Reshaping a minibinder against an Iapetusvirus virion structural protein

The binder covers a patch of short helices and loops on a virion structural protein from Iapetusvirus, where aromatic rings and prolines lie among charged and polar side chains. No measurement lies behind this account: all structures and binding outcomes are computed predictions.

Target sequence, possibly one domain of the protein: MSEVNTLMVNPGSAWYYRPSWYATIEDHMYLFRDTTNSELVTVADIDRHRYEADFYGYLRDVHEIKQPQYWYVILRTNHMTSPQEFGADNQAIYLPKTAVVDRVMELFKTAKGIG

Starting minibinder, 94 residues: SEQELEDDAALVEFFEHYLKDPNLAEMAKEMLAAATLDEKKAIIKKHKLTESTLEFLAFMIDEFAEEVGEDSEISKRLRRAYKRLVRTYEAYAQ

Modelled complex:
């Protein structure tokens, strides 16, 4: 058995997929994509060029969203799997409302408390 | 080194199986096979790795370590591999 297989024992187990912020966010993606829970914002032409392939940099610098967990939520809300997908075709993006994201993250904190 | 290869292989598995990000997984696989810094810089450029993505990766490794144990061998391997990736990125970005 390779060292890689030893390392993967934990990531491949049911424990590895238990309520983490990642799993919690994916399970509630339908809420973030509900148009009543998100705001459609225009992406300026200069920003689509300047931040091509750097969606997280766009969110951090243009929208001043400093927390990486929100970057992932926004990425997935907009149906991207990698920040490099951001560019010329992104004339607008959906920003899920902070209150909705925070409520779902609270479920994560509650789930971590269950033994 | 042998430790470095094991650490980098752990990062490949993390990108592929935990994050399920095929771009990062492929980048890490190519990096594992690369012999020189120049080859590694070209891989970073090809896969368009950014400083902001490195910031996100630090967060995700921290979340993973919290789940599996901060002192676990897999957490230590991931953090070492991540630090080496950051150094390579810094050399690329100069």
């Amino acid at each position: 058995m390779s060292e890689v297989n030893t390392l993967m024992v934990n990531p491949g187990s049911a424990w590895y997929y238990r309520p983490s912020w990642y799993a919690t966010i994916e399970d509630h993606m339908y809420l973030f994509r509900d148009t009543t829970n998100s705001e459609l914002v225009t992406v300026a032409d200069i920003d689509r060029h300047r931040y091509e392939a750097d969606f997280y940099g766009y969110l951090r610098d243009v929208h001043e969203i400093k927390q990486p967990q929100y970057w992932y939520v926004i990425l997935r809300t907009n149906h991207m799997t990698s920040p490099q997908e951001f560019g010329a075709d992104n004339q607008a993006i959906y920003l899920p409302k902070t209150a909705v994201v925070d409520r779902v993250m609270e479920l994560f904190k509650t789930a971590k408390g269950i033994g | 080194s042998e430790q470095e290869l094991e650490d980098d292989a752990a990062l490949v598995e993390f990108f592929e199986h935990y994050l399920k990000d095929p771009n990062l997984a492929e980048m890490a696989k190519e990096m594992l096979a690369a012999a020189t810094l120049d080859e590694k810089k070209a891989i970073i450029k090809k896969h368009k790795l950014t400083e902001s993505t490195l910031e996100f990766l630090a967060f995700m490794i921290d979340e993973f370590a919290e789940e599996v144990g901060e002192d676990s061998e897999i957490s230590k391997r991931l953090r070492r591999a991540y630090k080496r990736l950051v150094r390579t990125y810094e050399a690329y970005a100069q």

At the start, the binder's fourth helix lays Phe56, Phe59 and Met60 against a surface formed by target Trp21, Tyr56, Pro68, Gln69, Trp71 and Tyr72. Nearby, binder Glu51 and Glu55 pair with target Arg60, while binder Thr50 and Ser52 hydrogen-bond to target Asp54. Each trial makes a replacement in the template, the best design so far, and is compared with it. Only an improvement is carried forward.

Trial 1. What does E13D, in the binder's first helix, do to the complex?

Result: Predicted binding is about the same. Glu13 rests against target Val4, whereas aspartate, with the same charge but a shorter reach, finds no lasting partner. The contact with Val4 therefore seems to be worth little.

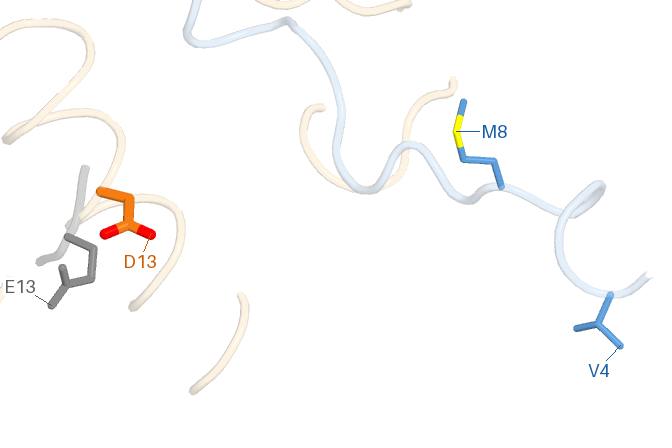
E13D near target Val4 and Met8, with the old side chain in gray, the new one in orange and target residues in blue. Each close-up shows one of several predicted models, with close polar atoms joined by dashes; some don't hold up in repeat predictions, and the text doesn't count them.

Trial 2. How does the binder fare with F59Y, which adds a hydroxyl to a ring in the fourth helix?

Result: The modelled interaction is essentially unchanged. Tyrosine keeps phenylalanine's contacts with target Pro68 and Gln69, though it loses Trp21. Either ring appears to serve here, and the template keeps Phe59.

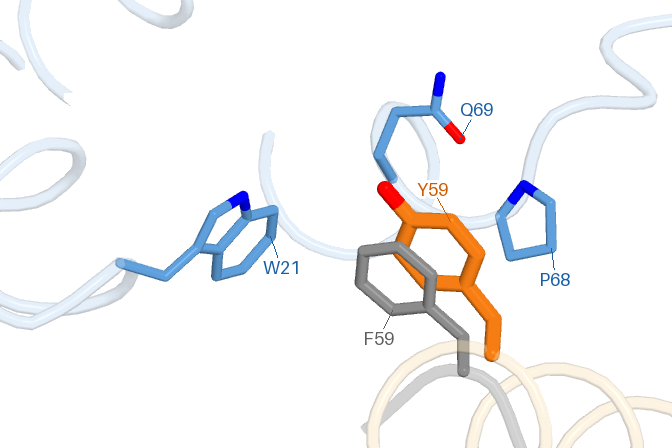
F59Y with target Trp21, Pro68 and Gln69.

Trial 3. What follows from E55M, which removes a charge from the fourth helix?

Result: The replacement is predicted to destabilize the complex. Glu55 both lies against target Trp71 and forms a salt bridge with target Arg60. Methionine preserves the ring contact but cannot pair with arginine, and the binder shifts. Hydrophobic contact alone seems a poor substitute for the charge pair.

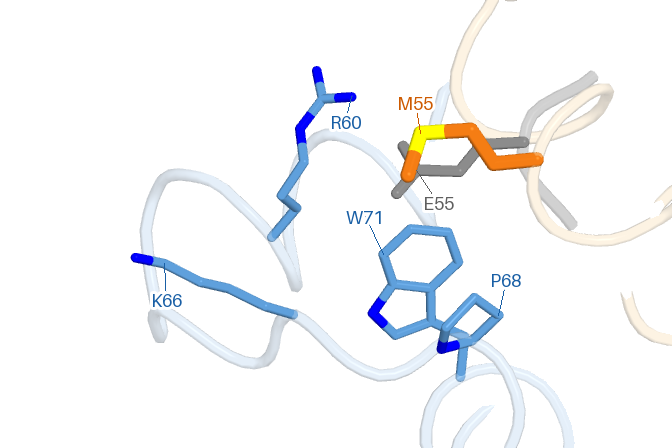
E55M with target Arg60, Lys66, Pro68 and Trp71.

Trial 4. Does it matter if E13Q turns an acid in the first helix into an amide?

Result: The predicted effect is neutral. The binder settles differently, with Gln13 touching target Met8 where glutamate touches Val4. A negative charge appears unnecessary at this position.

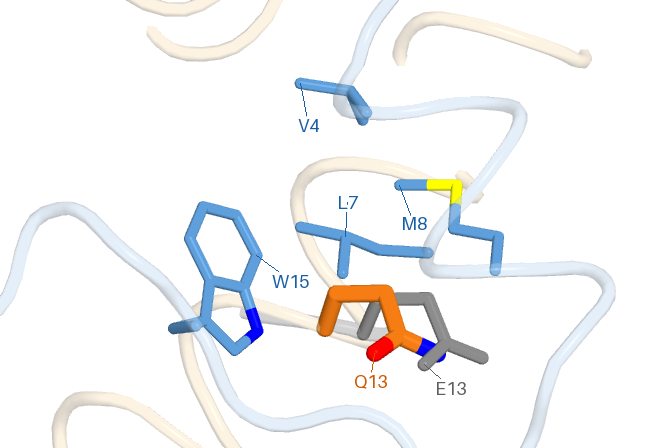
E13Q with target Val4, Leu7, Met8 and Trp15.

Trial 5. What happens when E55K reverses a charge in the fourth helix?

Result: This design is predicted to bind more weakly. Lysine lies along target Pro68 and Trp71, but the salt bridge to Arg60 is gone. The binder moves, and its Glu51 loses Arg60 as well. A new pairing of binder Lys48 with target Glu52 does not make up the difference. Together with E55M, this suggests that the target arginine needs an acidic partner at position 55.

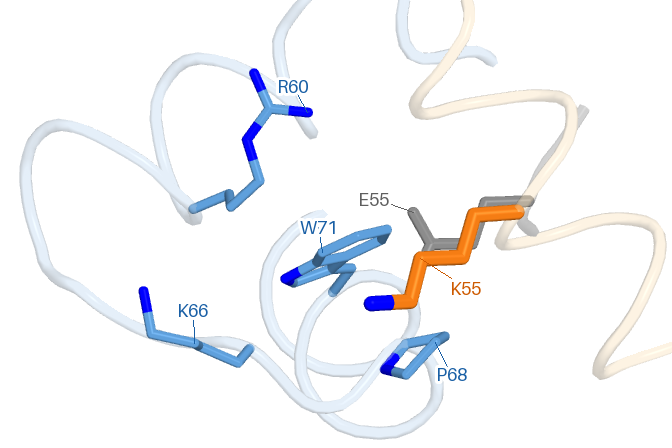
E55K with target Arg60, Lys66, Pro68 and Trp71.

Trial 6. What is the effect of E63K, a charge reversal farther along that helix?

Result: The modelled interaction gets weaker. Glu63 only grazes target Phe108, while lysine meets target Pro11, Ala14 and Tyr17 and hydrogen-bonds to the backbone of Gly12. The binder repositions, bringing its Tyr18 to target Tyr17 and Pro19, and its Phe59 to target Pro11. In exchange, binder Glu55, Phe56 and Phe59 lose target Trp71, Tyr72 and Gln69, respectively. The new contacts probably fail to repay the disturbance to the central packing.

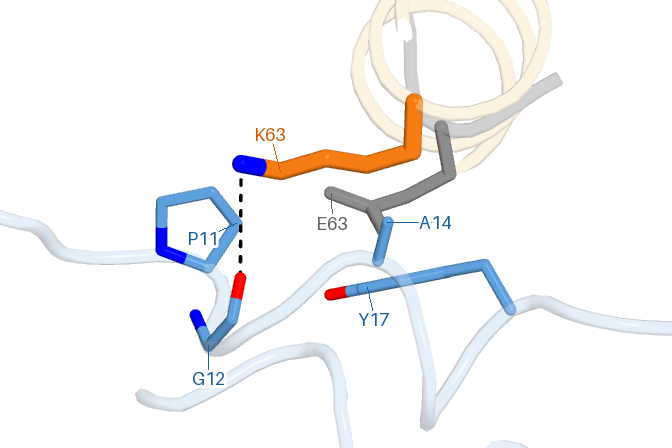
E63K, with the old binder laid onto the new pose, near target Pro11, Gly12, Ala14 and Tyr17.

Trial 7. How does K48S, in the loop before the fourth helix, affect the design?

Result: Binding is predicted to stay much as it is. Lys48 leans on target Ala53; the smaller serine only brushes Ala53 and Gln84 as the binder shifts. The long lysine side chain apparently contributes little.

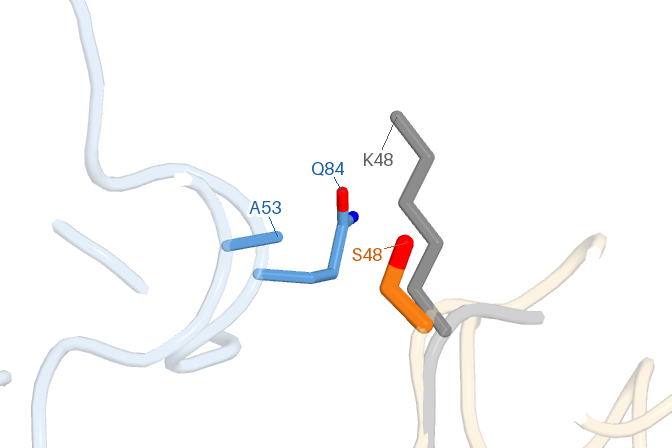
K48S with target Ala53 and Gln84.

Trial 8. What comes of placing an aromatic ring in the first helix with E13F?

Result: There is no appreciable change in predicted binding. Phenylalanine trades target Val4 for Pro11 and Trp15. Both are natural partners for a ring, yet reaching them from here brings no net gain.

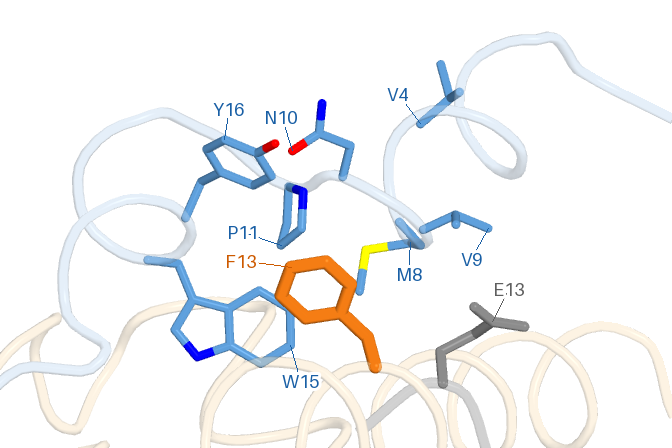
E13F with target Val4, Met8, Pro11, Trp15 and neighbouring residues.

Trial 9. How does the complex respond when F59G removes a side chain from the fourth helix?

Result: The predicted effect is negative. Glycine keeps none of the ring's contacts with target Trp21, Pro68 and Gln69, and the binder shifts, its Tyr18 now meeting target Pro19. Since tyrosine is tolerated, the likely cost is the loss of a bulky group covering this surface. Glycine's flexibility may also loosen the helix.

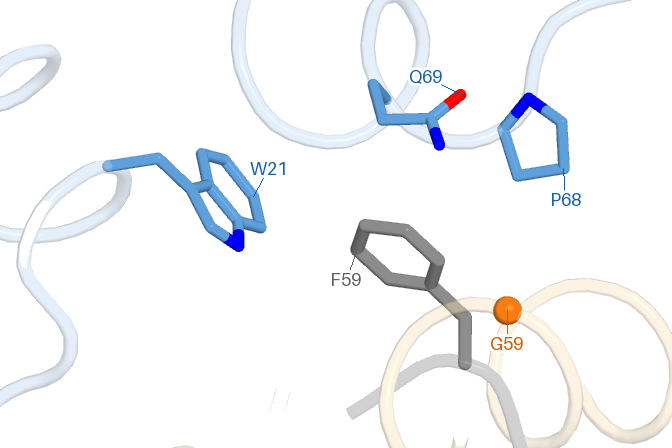
F59G with target Trp21, Pro68 and Gln69.

Trial 10. What if E13A trims position 13 to a methyl group?

Result: The modelled interaction holds steady. Alanine touches target Val4, as glutamate does. With aspartate, glutamine and phenylalanine also neutral, this position seems indifferent to both size and charge.

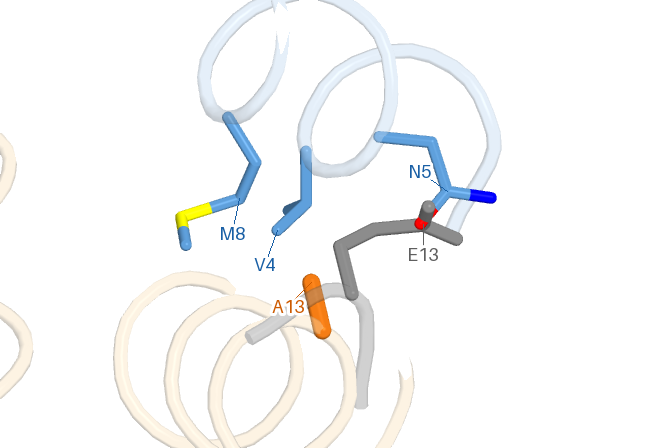
E13A with target Val4, Asn5 and Met8.

Trial 11. What does T53W do near the beginning of the fourth helix?

Result: Predicted affinity stays about level. Threonine scarcely reaches target Tyr56 and Pro83, whereas tryptophan sits against both. The binder shifts, its Tyr18 meets target Arg18, and its Lys48 and Glu63 form salt bridges with target Glu52 and Lys112, respectively. The contacts do not explain why no benefit follows.

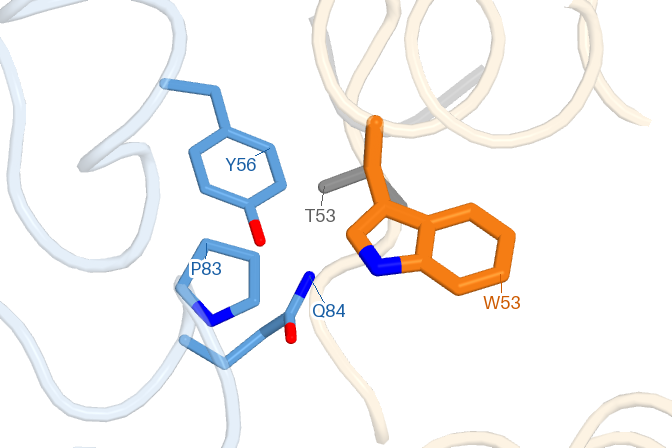
T53W with target Tyr56, Pro83 and Gln84.

Trial 12. How does N23G, in the second helix, turn out?

Result: It is predicted to impair binding. Asn23 hydrogen-bonds to target Gln84, while glycine merely skims Ser82. Elsewhere, binder Lys48 pairs with target Glu52 and binder Ile74 reaches target Trp15, without offsetting the loss. The amide's hydrogen bond probably matters, although glycine could also unsettle the helix.

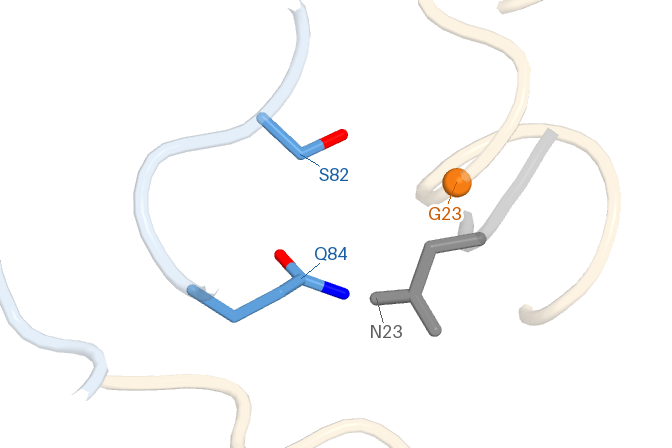
N23G with target Ser82 and Gln84.

Trial 13. What follows from K20F, in the loop between the first and second helices?

Result: The design is predicted to bind more tightly, and it becomes the template. Lys20 has no persistent contact with the target, but phenylalanine settles against target Tyr22. Binder Val68 also gains target Tyr17. The ring plausibly extends the interface by covering aromatic surface that a flexible, charged lysine leaves unused.

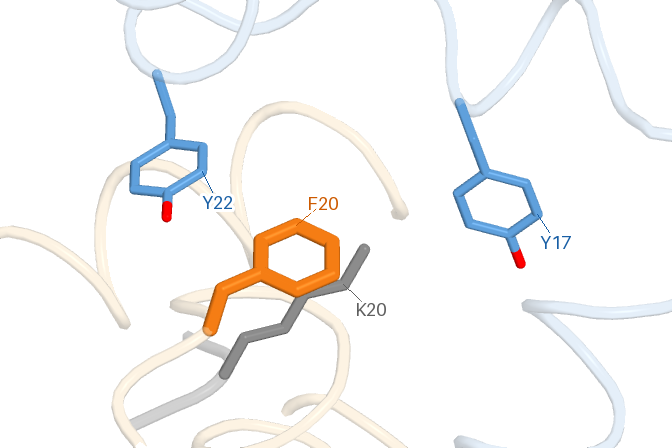
K20F with target Tyr17 and Tyr22.

Trial 14. With Phe20 in place, what is the effect of S72D, in the loop after the fourth helix?

Result: The complex is predicted to be about as stable as before. Neither serine nor aspartate engages the target steadily, and Ser72 stays. Binder Val68 loses target Tyr17 at no evident cost, which suggests that this contact is not the main benefit of K20F.

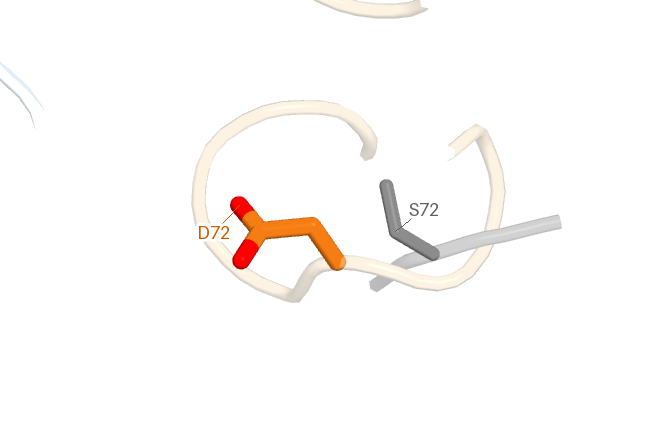
S72D, with no target residue close enough to be drawn.

Trial 15. How does the binder fare with H47Y, in its third helix?

Result: The replacement is predicted to destabilize the complex, so His47 stays. Histidine and tyrosine both make only glancing contact with target Gln84, leaving the decline unexplained.

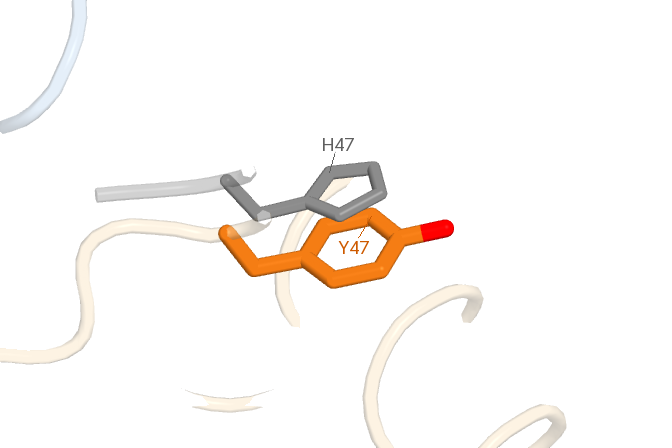
H47Y, with no target residue near enough to appear.

Trial 16. What happens with L19P, in the loop beside binder Phe20?

Result: The modelled interaction gets stronger, and Pro19 joins Phe20 in the template. Leucine hardly reaches target Tyr22, whereas proline nestles against it. Binder Phe20 now meets target Tyr72, binder Pro22 meets target Thr81, and the backbone of binder Asn23 hydrogen-bonds to target Ser82. Proline suits aromatic faces and restricts the backbone, so it may help both directly and by positioning its neighbours.

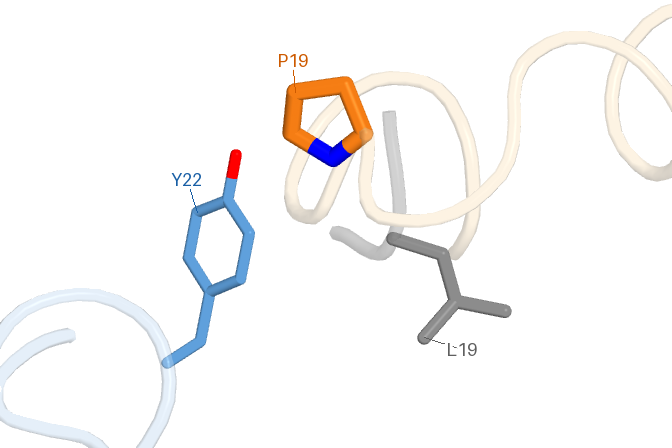
L19P with target Tyr22.

The best design overall carries K20F and L19P. It is predicted to bind far more tightly than the starting design, and its interface is modelled with confidence.

Final sequence: SEQELEDDAALVEFFEHYPFDPNLAEMAKEMLAAATLDEKKAIIKKHKLTESTLEFLAFMIDEFAEEVGEDSEISKRLRRAYKRLVRTYEAYAQ

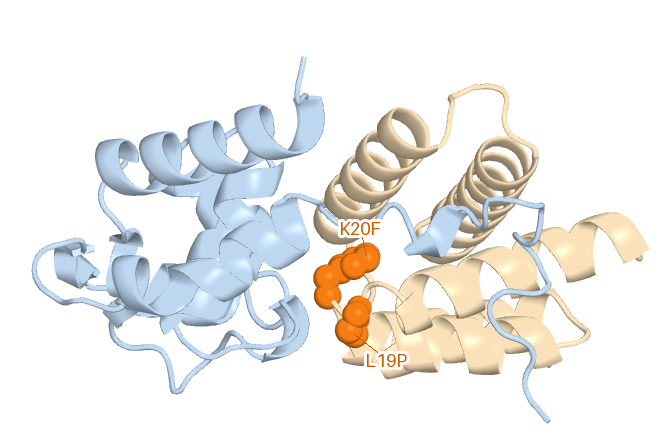
The whole final complex, with the target in pale blue, the binder in pale orange and the side chains changed by L19P and K20F as orange spheres.

The predictions favor a binder that covers the target's aromatic surface with hydrophobic side chains and matches the polar groups around it. In the fourth helix, that means a ring at position 59, phenylalanine or tyrosine, over target Pro68 and Gln69, and glutamate at position 55 facing target Arg60. In the loop after the first helix, they favor proline at 19 against target Tyr22 and phenylalanine at 20 against target Tyr72, followed by asparagine at 23 to hydrogen-bond with target Gln84.

Other positions are supported by their modelled contacts alone, since no trial replaces them. Binder Phe56 and Met60 fill out the hydrophobic centre, binder Thr50 and Ser52 offer hydroxyls to target Asp54, binder Glu51 pairs with target Arg60, and binder Glu66 and Glu67 pair with target Lys112.

The predictions argue against methionine or lysine at binder position 55, lysine at 63, glycine at 23 or 59, and tyrosine at 47, while the replacements tried at 13, 48, 53 and 72 make little difference. Extra contacts do not by themselves improve predicted binding; the favored changes bring an underused loop onto the target's tyrosines while preserving the central packing and its neighbouring salt bridges.